Scientist: The target is Immunity protein 35 from Streptosporangium: MPPHFFHNGPSRDEIIRVAEALQGELALRNIPADVHEVIQGQALVSVYYGLVAHTNGRFIWWISPEPSRGGGLLRTYARSPARAAARLAIHHEVVQSRPLAELTELPHSRSPADLVVARHALRV

The starting nanobody, numbered sequentially along its chain, is: EVQLVESGGGLVQPGRSLTLSCAASGFTLSGKFMGWYRQAPGKQRELVAAISRLFIPYADSVKGRFTISRDNAKNSIYLQMNSLRPEDTALYYCAASQSSRLAWYWGQGTQVTVSS

In silico complex, binder last:
């Protein structure tokens, strides 16, 4: 494989643009979200505690708040911000129905974005 | 303390234009997601337009008629509303998202009434 095959990945601005498009699609559904800085080729979009989407500029994915039938983690993928927002809206209702203490028990809830959401949720 | 203060609302005739302003204090707008929402009587609050660093979504009902802009030096966003229709009658709110994901900051709203 020629070495230049790998240099065609999305730029930082392209990654942020996808993350901000997702944020905009969520806002159209009345769901606030925050876009975090790109780290290691990914942007994070925090939607709620336990619900953080990742994008590399080409795909968007997150851990489903509902486990698979076998009890394992289920990863949800989407190829467009609009599709991601529609699916995230469903999962957003799921996480909103849970006490915050339950959400802190999720295996993926320790991301930096989740910590930011948790600090806000604990404010008076 | 974060405050968002809207201005520029009023009573206007159909087809006319109006510019809304939102001044923020207690945080810096640069790089933040901010926008305009509206709520008409008996309806849910809806996004009209938003502005982030690289993306500017509009509601379909206002595309081509409304323009959102940001002035970071004045810590303000604006909504230029052209070709106003009676259906645009609503209380218009400025909103901002900060690092928290559980709530937005909201202004008190400015009324826009489009009527003969």
């Amino acid at each position: 494989m020629p070495p230049h095959f790998f240099h065609n990945g999305p730029s930082r601005d392209e990654i942020i643009r996808v993350a901000e498009a997702l944020q905009g699609e969520l806002a159209l559904r009345n769901i606030p979200a925050d876009v975090h800085e790109v780290i290691q080729g990914q942007a994070l979009v925090s939607v709620y505690y336990g619900l953080v989407a990742h994008t590399n500029g080409r795909f968007i994915w997150w851990i489903s708040p509902e486990p698979s039938r076998g009890g394992g983690l289920l990863r949800t993928y989407a190829r467009s911000p609009a599709r991601a927002a529609a699916r995230l809206a469903i999962h957003h209702e799921v996480v909103q129905s849970r006490p915050l203490a339950e959400l802190t028990e999720l295996p993926h809830s320790r991301s930096p974005a989740d910590l930011v959401v948790a600090r806000h949720a604990l404010r008076v | 303390e974060v405050q968002l203060v809207e201005s520029g609302g009023g009573l206007v005739q159909p087809g006319r234009s109006l510019t809304l302003s939102c001044a923020a204090s207690g945080f810096t707008l640069s790089g933040k997601f901010m926008g305009w929402y509206r709520q008409a009587p008996g309806k849910q609050r809806e996004l009209v337009a938003a502005i982030s660093r690289l993306f500017i979504p509009y509601a379909d009902s206002v595309k081509g008629r409304f323009t959102i802009s940001r002035d970071n030096a004045k810590n303000s966003i604006y909504l230029q509303m052209n070709s106003l229709r009676p259906e645009d009658t609503a209380l218009y709110y400025c909103a901002a998202s900060q690092s928290s994901r559980l709530a937005w900051y909201w202004g008190q709203g400015t009324q826009v009434t489009v009527s003969s």

Colleague: All structures here are predicted, and the binding outcomes are computed from them rather than measured.

Scientist: Say we put F55Y in the binder's CDR2 and S100D in its CDR3. Gain, loss, or no real change?

Colleague: A predicted gain. Y55 keeps phenylalanine's packing against target E20 and A21, gives up G24, and adds a backbone hydrogen bond to E20. D100 trades serine's hydrogen bond to target H120 for a salt bridge with R123. This mutant cannot separate their effects, and both carry forward as the reference.

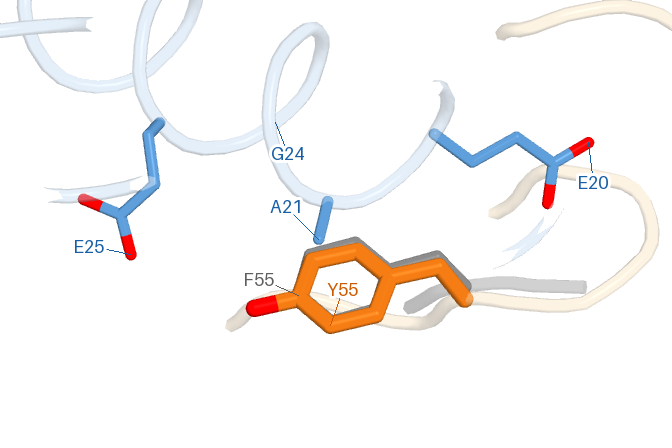
F55Y beside target E20, A21, G24 and E25, with the old side chain gray, the new one orange and target residues blue. In every panel, a dashed line is a polar contact in that particular model; only those that persist from model to model count as bonds in the text.

Scientist: How does a mutant with L54A in CDR2 and S97H in CDR3 compare?

Colleague: It is predicted to bind far more weakly, with no reliable pose. In the reference, L54 rests against D13, I16 and R17 on a target helix, and S97 hydrogen-bonds to target D34. Alanine may leave a gap, or histidine may crowd its site.

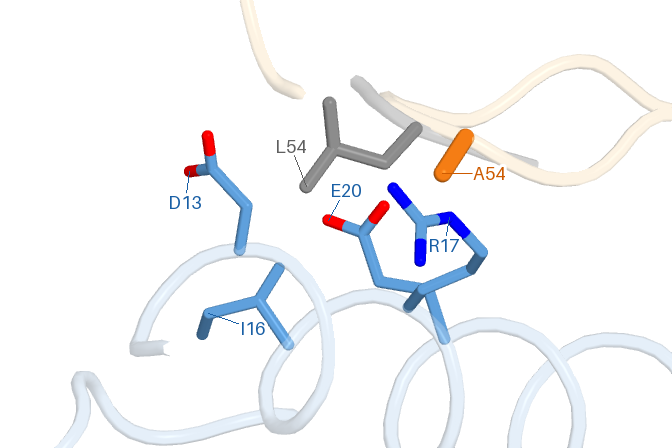
L54A with target D13, I16, R17 and E20.

Scientist: Are A103V and W104S together, both in CDR3, an improvement or a regression?

Colleague: A predicted regression. W104 lies against target A27 and P32, whereas the small serine finds no lasting partner. Position 103 only grazes the target either way. Among other shifts, binder S97 loses its hydrogen bond to target D34.

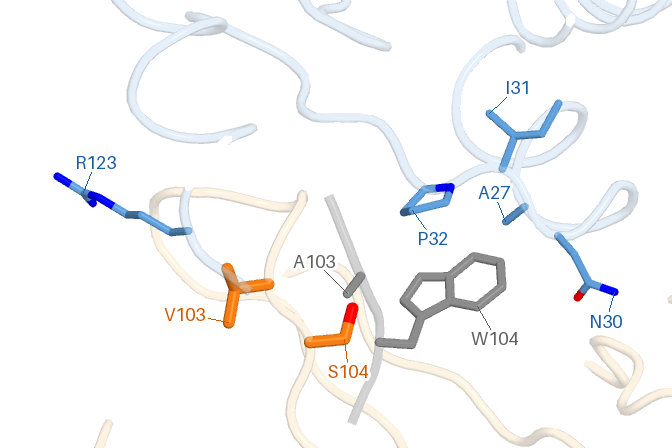
W104S and A103V with target A27, N30, I31, P32 and R123.

Scientist: Would A103V alone hurt the binder's grip?

Colleague: Yes, it is expected to weaken binding, so we can't pin the double mutant's loss on W104S. Alanine just brushes target P32 and valine makes no persistent contact, which doesn't explain the drop.

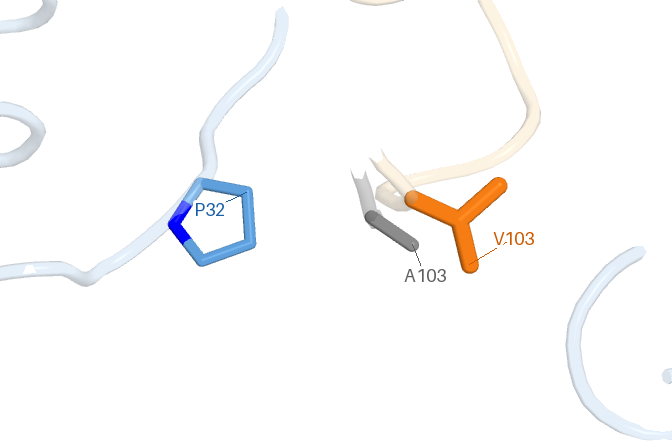
A103V with target P32.

Scientist: Rank W104E against the reference. Which binds more strongly?

Colleague: The reference, by a wide predicted margin, and the mutant cannot be placed with confidence. Target A27 and P32 offer tryptophan a nonpolar surface, where a charged glutamate would probably shed water for little return.

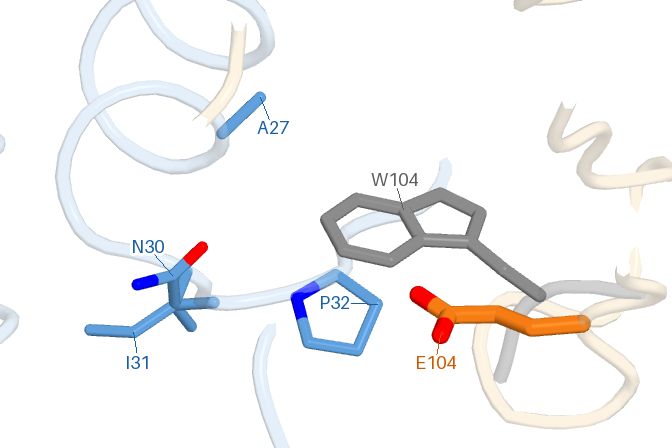
W104E laid onto the reference pose, with target A27, N30, I31 and P32.

Scientist: Suppose we revert binder position 55 with Y55F. Gain, loss, or no change?

Colleague: A computed loss. Phenylalanine regains target G24 but lacks the backbone hydrogen bond to E20, and binder W104 slips off target A27. With D100 held constant, this shows tyrosine is favored over phenylalanine in its own right.

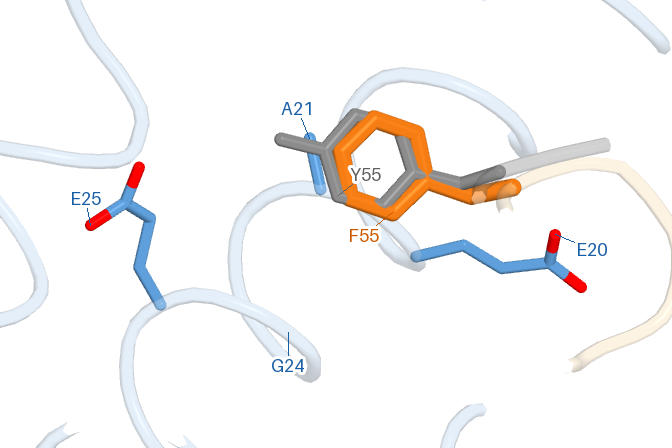
Y55F with target E20, A21, G24 and E25.

Scientist: How does W104F bind compared with the reference?

Colleague: About equally in the predictions. Phenylalanine keeps target P32 while giving up A27, and binder F33 loses touch with target G24. A smaller aromatic ring seems sufficient here, but the reference keeps W104.

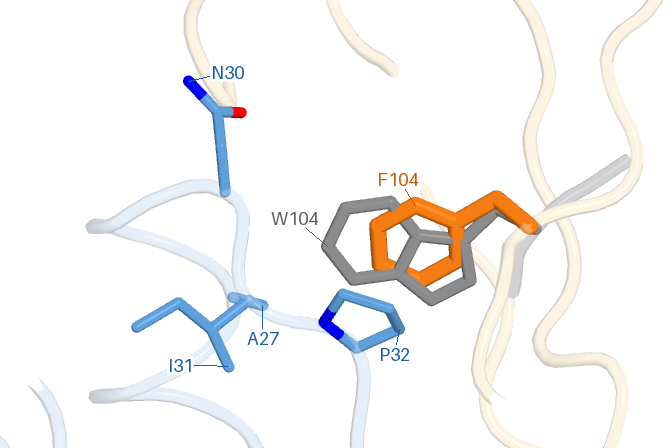
W104F with target A27, N30, I31 and P32.

Scientist: Is L54K an improvement or a regression?

Colleague: A large predicted regression, without a dependable pose. Although the target's acidic D13 and E20 are nearby, lysine likely replaces leucine's branched hydrocarbon poorly against I16, and it would bring positive charge toward R17.

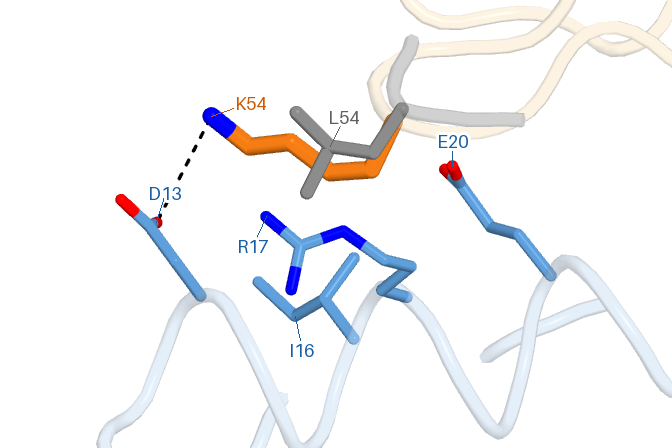
L54K with target D13, I16, R17 and E20.

Scientist: Would Y55D loosen the binder's hold?

Colleague: Yes, modelled binding falls sharply, and no convincing complex emerges. Aspartate removes the ring that covers target E20 and A21, and its negative charge may be repelled by E20.

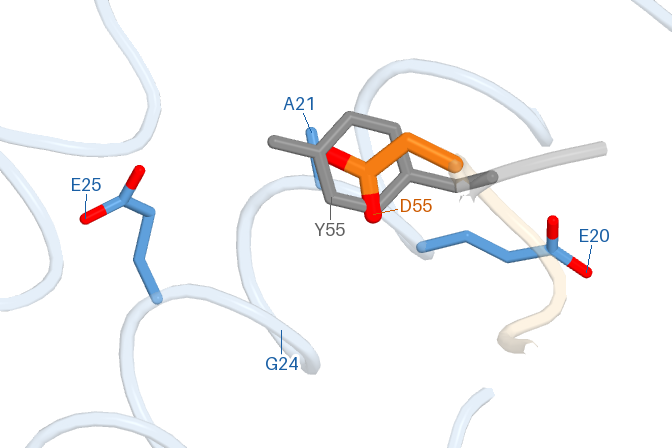
Y55D laid onto the reference pose, with target E20, A21, G24 and E25.

Scientist: Which ranks higher, F33L in CDR1 or the reference?

Colleague: The reference is predicted to bind far more strongly. F33 lies across Q23, G24 and A27 of the target helix, while the mutant's placement is uncertain. Small glycine and alanine probably leave a shallow surface that suits a flat ring better than branched leucine.

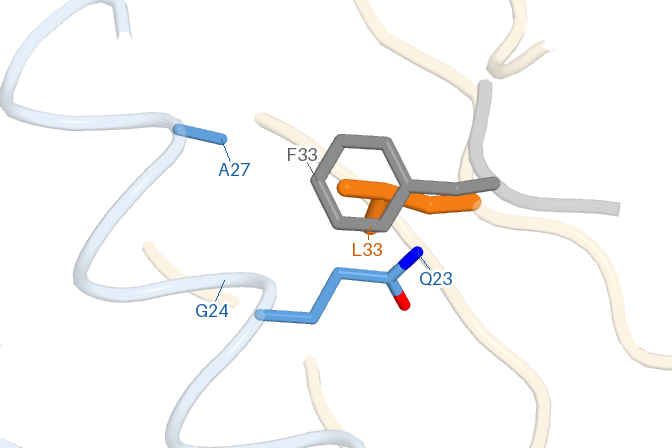
F33L with target Q23, G24 and A27.

Scientist: Say we introduce R53W in CDR2. Does binding rise, fall or hold?

Colleague: It falls steeply in the prediction, leaving no trustworthy pose. R53 makes only a backbone hydrogen bond to target E20, which tryptophan could in principle keep, so the contacts don't explain this. The bulky ring might disturb the loop.

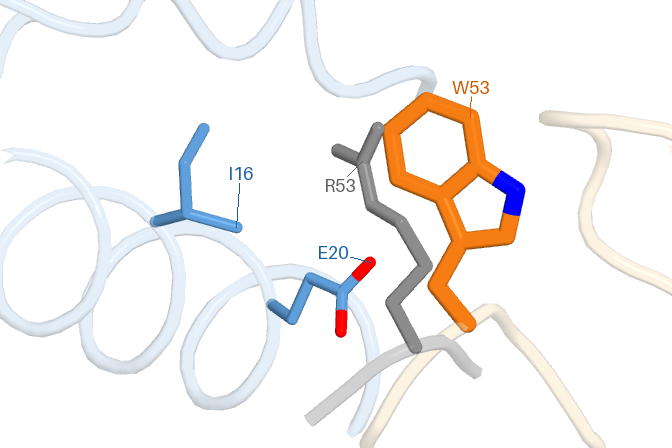
R53W with target I16 and E20.

Scientist: Describe how L54N binds relative to the reference.

Colleague: Far more weakly, as modelled, and it finds no settled position. Asparagine is close to leucine in size but polar. Together with L54K, that suggests the patch around target I16 needs hydrophobic packing.

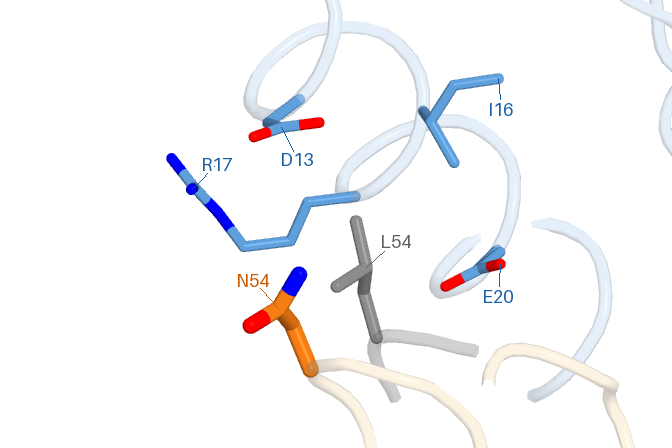
L54N with target D13, I16, R17 and E20.

Scientist: Is S97L in CDR3 a step forward or back?

Colleague: A predicted step forward, and it joins the reference. Serine's hydrogen bond to D34, on a target strand, gives way to leucine packing against that residue. Binder P57 picks up target G24, while binder F33 and W104 lose target G24 and A27 respectively. Since water competes for hydrogen bonds, the larger packing surface may be worth more.

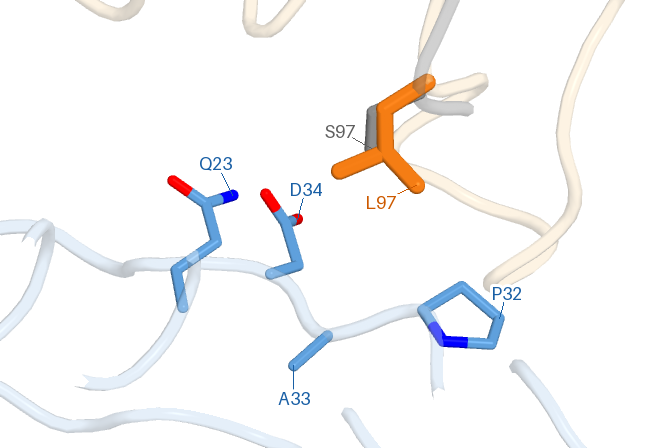
S97L with target Q23, P32, A33 and D34.

Scientist: Would Y55I hurt this new reference?

Colleague: No, binding is expected to hold steady. Isoleucine preserves the packing on target E20 and A21 and the backbone hydrogen bond, and also reaches R17. Apparently neither a ring nor a hydroxyl is essential, although Y55 stays in the reference.

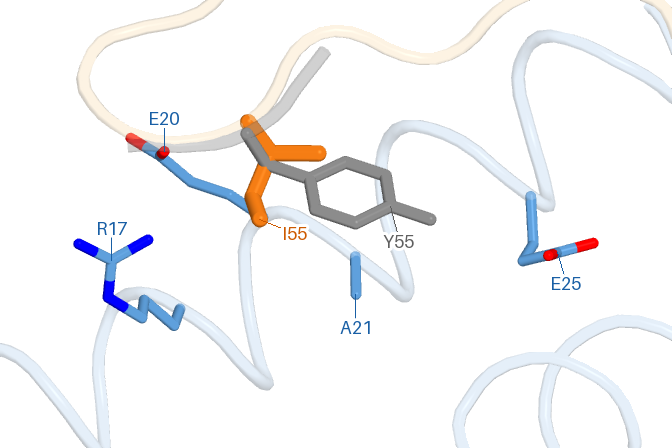
Y55I with target R17, E20, A21 and E25.

Scientist: Rank P57R, in CDR2, against the reference.

Colleague: The mutant is predicted to be stronger and becomes the reference. Proline touches only target G24. Arginine keeps that contact, extends to L28 and forms a salt bridge with E25. Its long stem and positive tip seem to match this partly nonpolar, partly acidic stretch of helix.

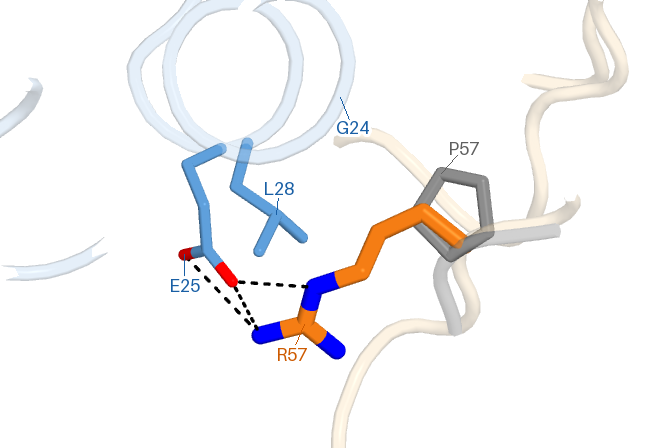
P57R with target G24, E25 and L28.

Scientist: Say we add Y55R. Gain, loss, or no real change?

Colleague: A large computed loss, with no credible pose to inspect. Tyrosine sits against target E20 and A21, yet a charge opposite to E20's is no substitute. Since aspartate also fares badly, the site probably prefers uncharged packing.

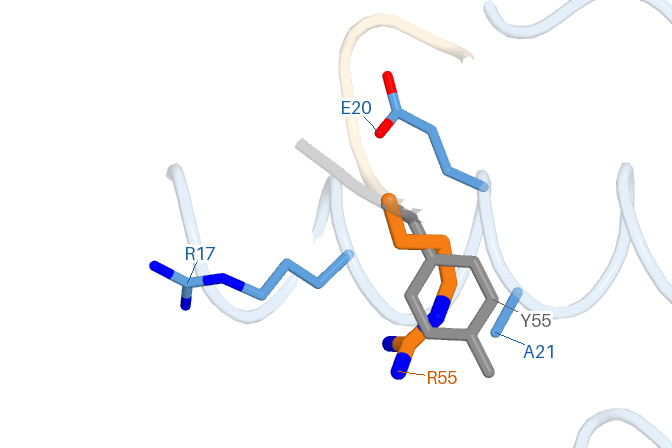
Y55R laid onto the reference pose, with target R17, E20 and A21.

Scientist: Which design ranks best overall?

Colleague: The one carrying F55Y, P57R, S97L and S100D, which has a confidently modelled interface and is predicted to bind far better than the start. Its sequence is: EVQLVESGGGLVQPGRSLTLSCAASGFTLSGKFMGWYRQAPGKQRELVAAISRLYIRYADSVKGRFTISRDNAKNSIYLQMNSLRPEDTALYYCAALQSDRLAWYWGQGTQVTVSS

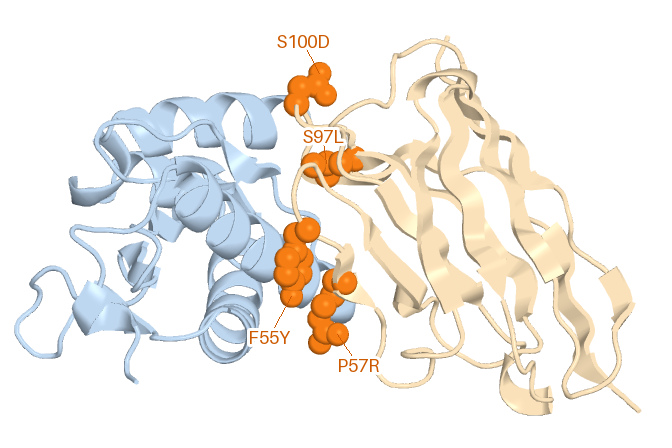
The whole final complex, with the target pale blue, the binder pale orange and side chains that differ from the start as orange spheres.

Scientist: So what does this target want from a binder?

Colleague: The predictions favor close packing along the target helix from D13 to L28. On the binder, that means an aromatic ring at 33, hydrophobic leucine at 54, tyrosine or isoleucine at 55, and arginine at 57 to reach target E25. Binder residues 52 to 55 also hydrogen-bond to target E20. Framework residues Y37, R45 and L47 add contacts around target A27 to N30, though no mutation tests them.

In CDR3, the predictions favor leucine at 97 against target D34, alanine over valine at 103, and tryptophan or phenylalanine at 104 against target P32. Binder L102 also packs against the target's strands. The value of binder D100 remains open, because it only appears as part of a pair of mutations and its salt bridge is absent from the final model.

The binder changes to avoid, on these predictions, are lysine or asparagine at 54, either charge at 55, leucine at 33, tryptophan at 53 and glutamate at 104. Charge appears to help where it adds to existing packing, as at 57, and to hurt where it replaces a well-seated hydrophobic side chain.